# Substitutions in a minibinder against a cyclic nucleotide-binding protein

## The target and its site

The target is a cyclic nucleotide-binding domain-containing protein from Betaproteobacteria. The site runs along its C-terminal helices, which present a largely hydrophobic surface, and extends onto a neighboring short helix, strands and loops. All structures and effects on binding described here come from computation, and none has been measured.

Target sequence: MADRPQSLAHLEFLGDATGFAAQMHALIPKCALLENFSPAEVRLLAHFMDVYRAEPGAEIIHEGEGGDFMLMIVEGRVEVRKRDRWNTPQVIATVEAGRTLGEMSMIDGEPRFATCVAIEPTLAAVLDREALARIIVEQPMLGAKILMELVLMLSQRLRATSLRLMGFLDEQAQRATGTL

Starting binder sequence: MSEEEKLKKKLIEALKTGGLEFLQAAVEFIEYQFKKAAKENGDDSDDVDELIKELKKTVKRFDIIKKIFSFLLDLSDDDDDDSDEIKELASFGY

Predicted complex (target, then binder):
Amino acid sequence: MADRPQSLAHLEFLGDATGFAAQMHALIPKCALLENFSPAEVRLLAHFMDVYRAEPGAEIIHEGEGGDFMLMIVEGRVEVRKRDRWNTPQVIATVEAGRTLGEMSMIDGEPRFATCVAIEPTLAAVLDREALARIIVEQPMLGAKILMELVLMLSQRLRATSLRLMGFLDEQAQRATGTL
Amino acid sequence: MSEEEKLKKKLIEALKTGGLEFLQAAVEFIEYQFKKAAKENGDDSDDVDELIKELKKTVKRFDIIKKIFSFLLDLSDDDDDDSDEIKELASFGY
């Protein structure tokens, strides 16, 4: 890809991910996306991903912005921060190497849910929607595999979140009827 | 315009928005390429056919689940006191 995401322009670009493929493969036990990938498939995927370095305090994903990329944390740690109704950032998760971020926005096109900030030196392997389309065109078997894993992972997250939302709505309805 | 060119154009246009349109365009292109490769090789690979079937099923399931999620979110949207909390819970899939 010739165009790099503008929201990553403040990070150090380290080239494509081919030099990090072994490190990425070692993270597979922690990464649902790559669970069923062989070392050769990870190396091929790495050709379509770009690696960025984020210093502590750097924002990688910005709440409310349009997002067409996801990332895998290859090294480091990232805090997920969401502004509450008073516009105050709240830490809602900390994620480590092997985990992915931003895949929902990349797939569904909705604005970023939260801000993701590096809290130690972090290497992020980035896959954007255009790169995913290039994989589908150039490497259809790999493209099908990645698409399947992404959609399965997102479906599971949406289902889990829907169940939590149903529970919250049930509690709210009980309070409204005066049973609490 | 050839079928391949039509499908590729559809996929490129869907890049702008993402979502179901992008997923459907991607699956259609993948299916075309697999069928083309099978025809050129004279192969009838059950593994390839099964992969395409599973991919289509998975995309349909994603669409259904997302519609259910959107419905639940709409139900919660009438209460301003709870809307930020509900959206926070509902968007947990970062």

The binder has 94 residues in four helices. Helices 1 and 2 meet the target around R129 to L147, helix 3 follows the target from L147 to M166, and helix 4 and its flanking loops reach target R85, F113 and F168. Each variant is made from, and compared with, the best design so far, called the incumbent.

## The acidic loop, central helices and C-terminus

The first variant combines D80E, D82L and I86T, and its predicted affinity is lower than that of the starting design. In the loop before helix 4, binder D82 hydrogen-bonds to target Q172; leucine still lies against target F168 and Q172 but cannot make that bond. Binder I86 touches target L165 and F168, whereas the smaller, more polar threonine retains only L165. Position 80 gives up a marginal contact with target R85. Either the lost hydrogen bond or the reduced packing could account for the result.

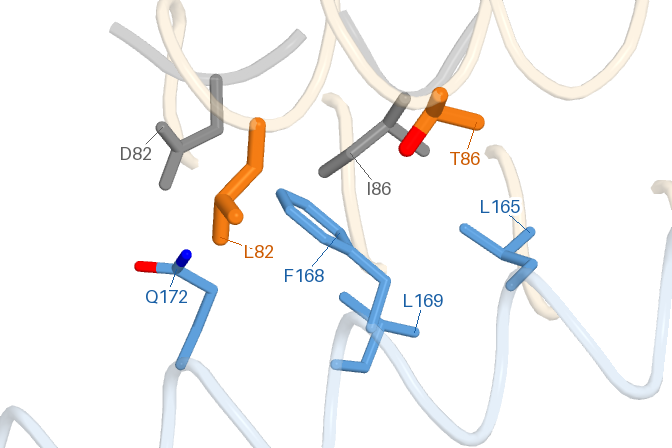
D82L and I86T near target L165, F168, L169 and Q172, with old side chains in gray, new ones in orange and target residues in blue. Each close-up shows one of several predicted models, with close polar atoms joined by dashes; the discussion ignores those that don't recur across predictions.

L23Y, V48G and L51T together are predicted to be deleterious. In helix 2, binder L23 sits against target I107 and L147, while tyrosine exchanges I107 for V151. Nearby, binder F62 loses target V151, and binder T58 loses target M148 and L152, suggesting that the larger ring displaces helix 3. Positions 48 and 51 have little contact with the target, but glycine and threonine could also destabilize that helix.

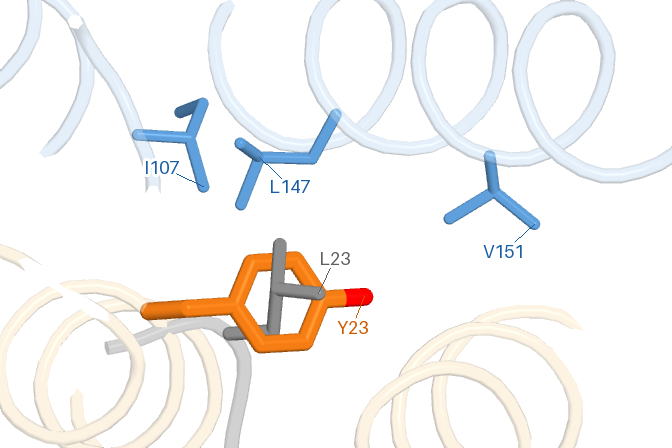
L23Y beside target I107, L147 and V151.

Y94A, at the binder's C-terminus, is predicted to be neutral. The tyrosine rests on target V80, I92, L101 and F113, whereas alanine only grazes F113. The ring's contacts therefore appear to contribute little on balance, perhaps because holding a mobile chain end in place offsets the gain from burying it. The starting design remains the incumbent.

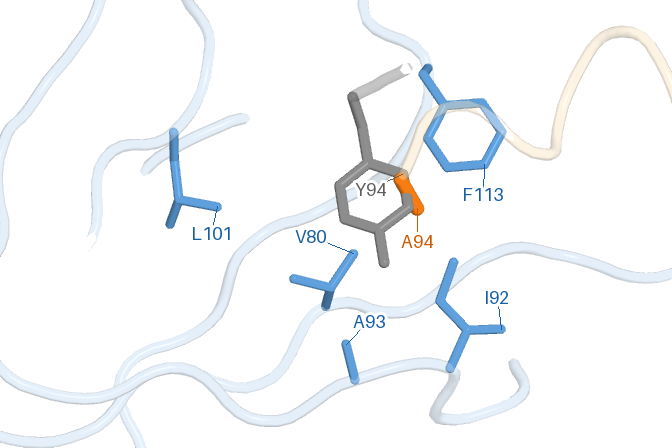
Y94A with target V80, I92, A93, L101 and F113.

## Helices 1 and 2 and their connecting loop

With L15R, T17V and A26L, predicted affinity is much lower. The variant has no reliable placement on the target, so only the old contacts can guide an explanation. Binder L15 lies against target R129, E130 and A133, and arginine there would bring a positive charge close to R129. Binder T17 lightly touches target D108, G109 and R129, while binder A26 faces target I136 and L147, where leucine may not fit. The individual effects cannot be separated.

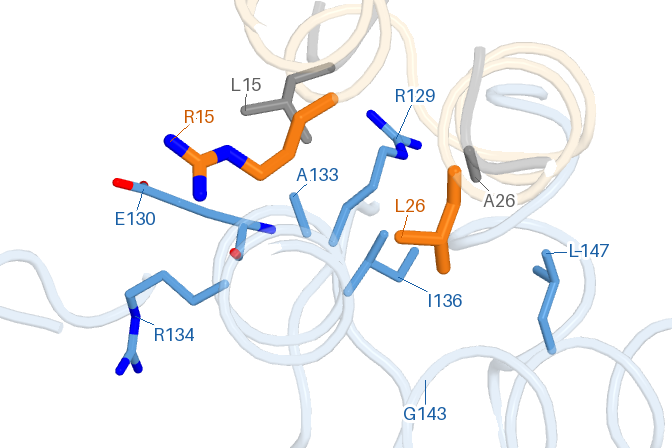
L15R and A26L laid onto the earlier design's pose, near target R129, E130, A133, I136 and L147.

The combination of L11Q, F34Q and S91G is predicted to be strongly deleterious, and its binding geometry is uncertain. In the incumbent, L11 covers target A133, F34 covers target P140, M141 and A144, and S91 meets target F113. The glutamines put polar amides against nonpolar surfaces, and glycine removes a side chain from helix 4. Any of these changes could contribute.

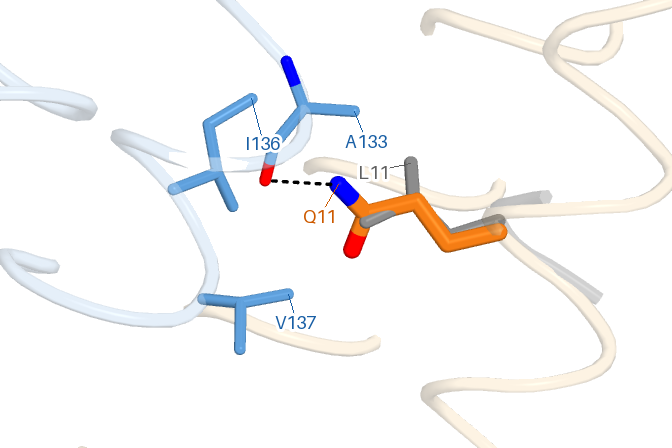
L11Q beside target A133, I136 and V137.

G18N alone lowers predicted affinity, and no well-defined complex emerges. Binder G18 lies in the loop between helices 1 and 2, just brushing target I107 and R129. Its neighbor G19 forms a backbone hydrogen bond with target I107. Glycine's small size and conformational freedom may allow this close approach, which an asparagine side chain could disturb.

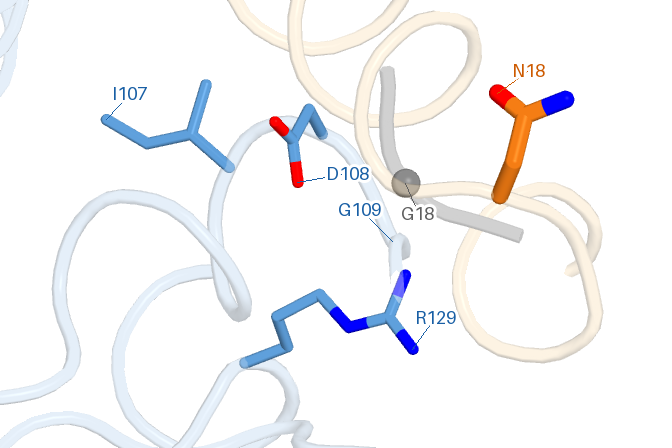
G18N with target I107, D108, G109 and R129.

## Along the target's C-terminal helices

F69H is predicted to be strongly beneficial. In helix 3, the original phenylalanine contacts target L158. Histidine keeps that contact, reaches target T161 and forms a hydrogen bond with it. A smaller ring bearing nitrogen atoms plausibly suits this patch, where a hydroxyl group sits among leucines. The improvement belongs to this single substitution, even though binder L15 loses target A133 and binder Y94 loses target I92. The F69H variant becomes the incumbent.

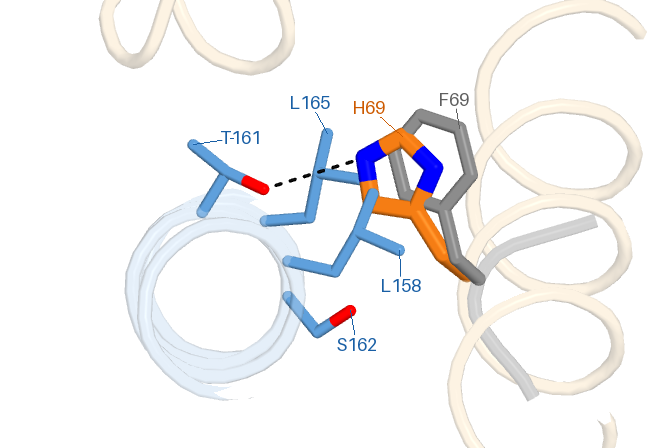
F69H among target L158, T161, S162 and L165.

Adding F22Y, D79W and E85Q gives a much lower predicted affinity. Binder Y22 keeps the phenylalanine's contacts with target R129 and L132 and adds hydrogen bonds to the backbone of target R129 and A133. Binder W79 trades a hydrogen bond with target Q172 for contact with L165, and binder Q85 touches target L165 as well as F168. However, the binder shifts, so that its F62 leaves target S155 and L158 and its T58 leaves target L152. The new hydrogen bonds apparently do not compensate for these losses.

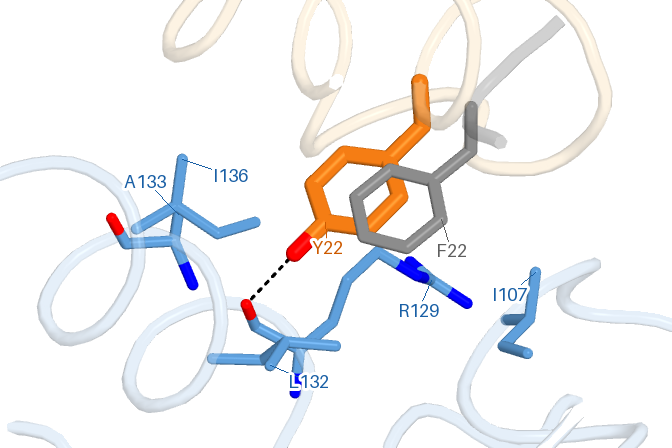
F22Y with target I107, R129, L132, A133 and I136.

G93I, at the end of helix 4, is predicted to be highly deleterious. The glycine's backbone hydrogen bond to target R157 disappears, and isoleucine instead lies on target L158 and T161, the residues that binder H69 engages in the incumbent. Binder F62 also loses target V151 and L154, and binder T58 loses target L152. The added bulk seems to intrude on the surface used by helix 3.

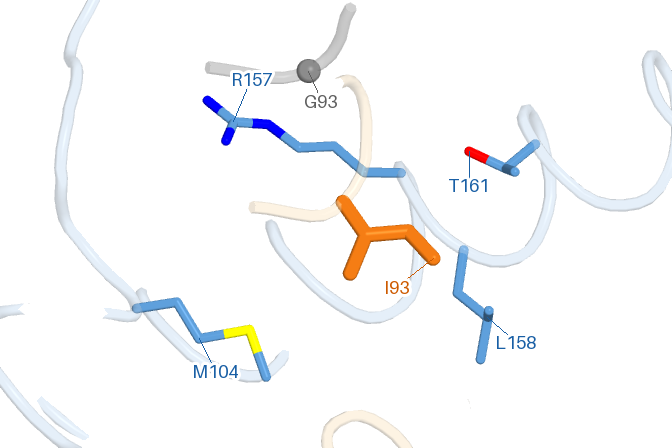
G93I near target M104, R157, L158 and T161, with the old binder laid onto the new pose.

For G93F, predicted affinity is also much lower. Phenylalanine likewise replaces the bond to target R157 with packing against L158 and T161, while helix 3 loses contacts with target M148, L152 and S155. A branched and an aromatic side chain thus behave alike, suggesting that this position has little room for bulk if the backbone is to reach R157.

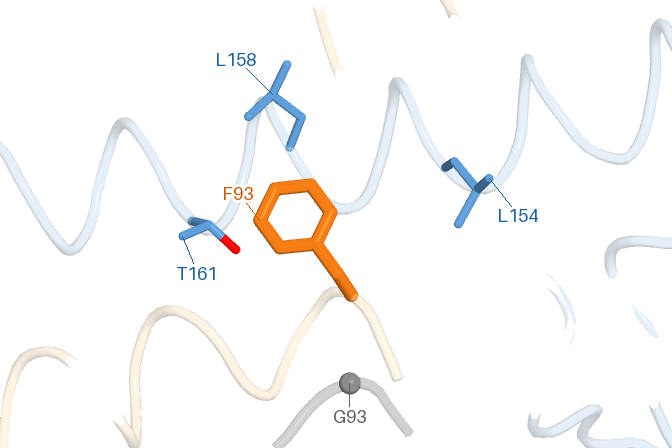
G93F near target L154, L158 and T161, with the old binder laid onto the new pose.

The helix 3 substitution L72W is predicted to be deleterious. Leucine fits against target S162, L165 and M166; tryptophan keeps the latter pair but reaches L169 in place of S162. The hydrogen bond from binder G93 to target R157 is lost as well. The indole may be too large to sit here without moving neighboring parts of the binder.

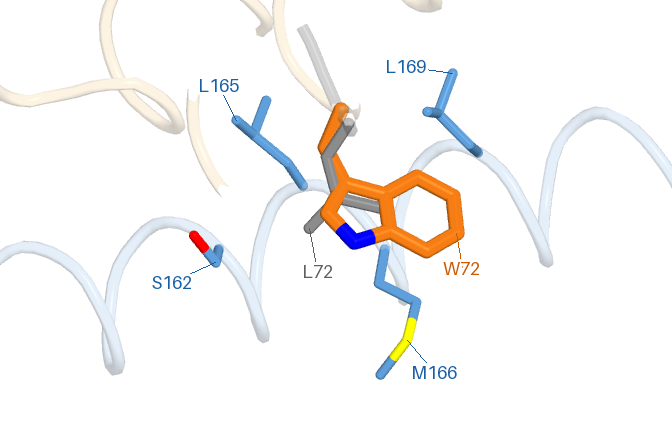
L72W against target S162, L165, M166 and L169.

## The edges of the site and the middle of helix 3

A variant carrying L15F, D84T and Y94E has lower predicted affinity than the incumbent. Binder F15 preserves the leucine's interactions with target R129 and E130 and adds A133. Threonine at binder position 84 abolishes a salt bridge with target R85. Binder E94 leaves the hydrophobic patch around target V80, L101 and F113 and only skims T100, E103 and R157. Binder E85 and L89 also lose target F168. Since removing the tyrosine ring was neutral earlier, the lost salt bridge or the added negative charge seems a likelier cause, although neither is tested alone.

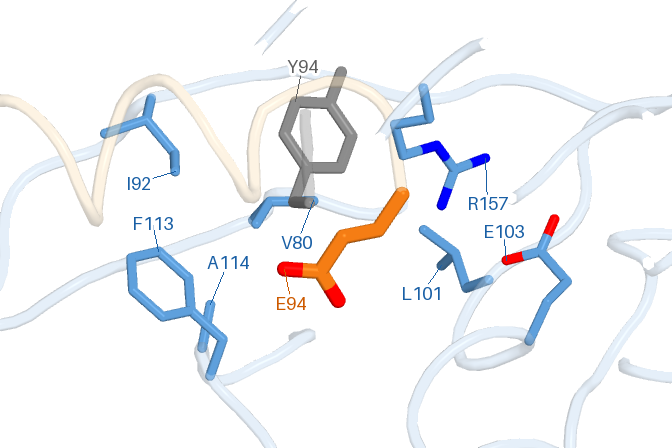
Y94E with target V80, I92, L101, E103, F113 and R157.

V59Y is predicted to be severely deleterious and leaves the binder without a dependable docked position. The valine, in helix 3, makes only glancing contact with target V151, so lost contacts do not explain the result. Tyrosine may crowd either the interface or the binder's own core.

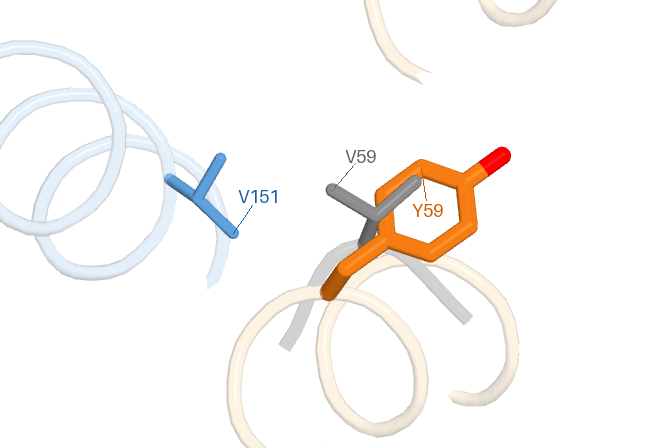
V59Y beside target V151.

Predicted affinity is far lower with E54I, K66N and D79H, and the complex cannot be modelled with confidence. In the incumbent, E54 lies against target M148, K66 touches target L158 and forms a salt bridge with target D108, and D79 hydrogen-bonds to target Q172. The short, neutral asparagine cannot preserve the salt bridge, which is one plausible cause among the three changes. The incumbent still carries F69H alone.

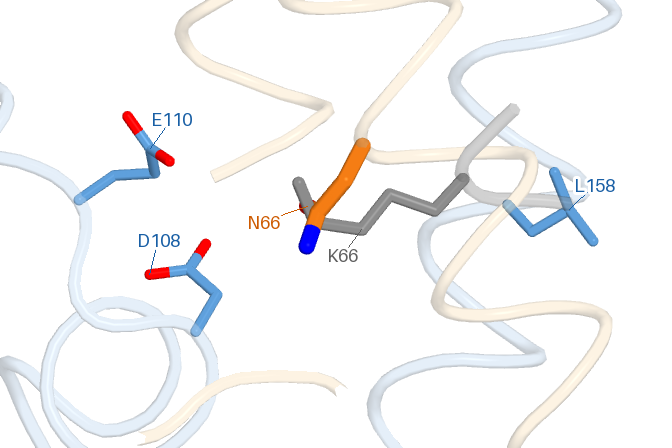
K66N with target D108, E110 and L158.

## The faces of helices 2 and 4

Together, F34L, E88M and A90V are predicted to be beneficial. Binder L34 keeps target P140 and M141 but gives up A144. In helix 4, methionine reaches target I92 where glutamate had no stable partner, and valine contacts target F113 and L165 where alanine only grazed T161. Binder D81 and D84 also gain hydrogen bonds with target R85, and binder K87 meets target K82. Better hydrophobic coverage by helix 4 is a reasonable explanation, though no single substitution can be credited. All three join F69H in the new incumbent.

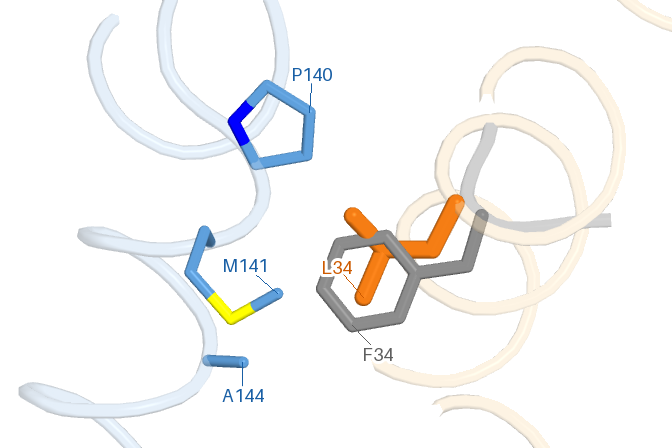
F34L against target P140, M141 and A144.

On this background, I30Q sharply lowers predicted affinity. Glutamine touches the same target residues as isoleucine, I136 and A144, but their side chains offer its amide no hydrogen-bonding partner. Binder Q33 gains a hydrogen bond to the backbone of target V137, while binder L34, T58 and F62 lose target P140, L152 and S155, respectively. The likely cost is burial of a polar group, together with altered packing along helices 2 and 3.

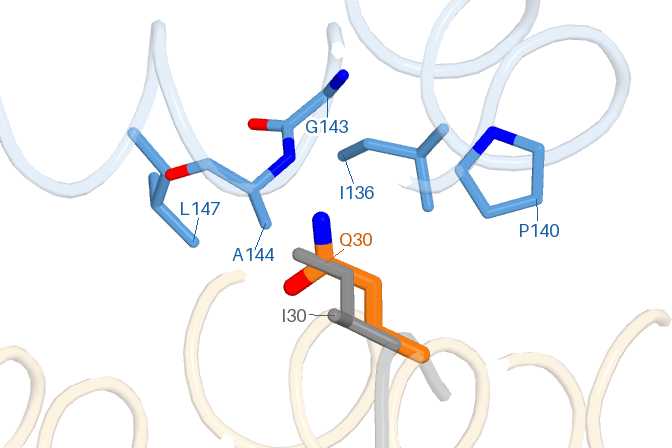
I30Q among target I136, P140, G143, A144 and L147.

The set L23F, F29R and L55Y is predicted to be strongly deleterious, with no trustworthy arrangement of the two chains. All three original residues cover hydrophobic surface: binder L23 meets target I107 and L147, F29 meets target I136 and V137, and L55 meets target A144, L147 and M148. The larger rings may overfill the leucine positions, and arginine would place a charge on a nonpolar patch. None of these substitutions is kept.

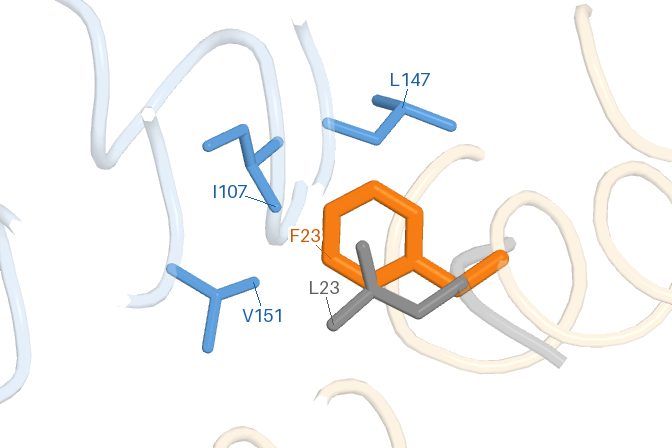
L23F beside target I107, L147 and V151.

## The whole interface

The best design overall carries F34L, F69H, E88M and A90V. Its modelled interface is confident, and its predicted affinity is much higher than that of the starting design.

Final binder sequence: MSEEEKLKKKLIEALKTGGLEFLQAAVEFIEYQLKKAAKENGDDSDDVDELIKELKKTVKRFDIIKKIHSFLLDLSDDDDDDSDEIKMLVSFGY

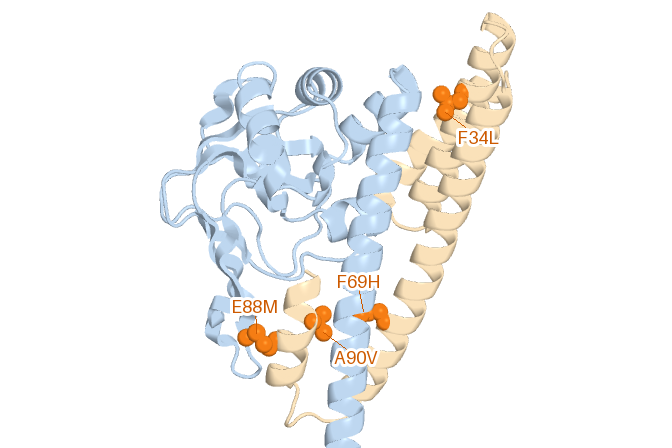
The final complex, with the target in pale blue, the binder in pale orange and side chains that differ from the start as orange spheres.

The predictions favor a closely fitted hydrophobic face along the target's helices, carried by binder F22, L23, F29, I30 and L34 in helix 2 and L55, T58, F62 and L72 in helix 3. Within it, single substitutions support a nonpolar side chain at position 30 and leucine over tryptophan at 72. The clearest preference is for histidine at 69, which pairs packing against target L158 with a hydrogen bond to target T161. Methionine at 88 and valine at 90, facing target I92, F113 and L165, are favored as a group with leucine at 34. Binder K66 opposite target D108, and the binder's aspartates near target R85 and Q172, appear worth keeping, although that evidence comes only from combined substitutions.

The predictions disfavor replacing the binder's glycine with asparagine at 18 or with bulky residues at 93, placing a large ring at 59, and burying polar groups against target I136 and A144. The terminal tyrosine appears dispensable. Overall, they favor new contacts that leave helix 3 seated along target M148 to L158.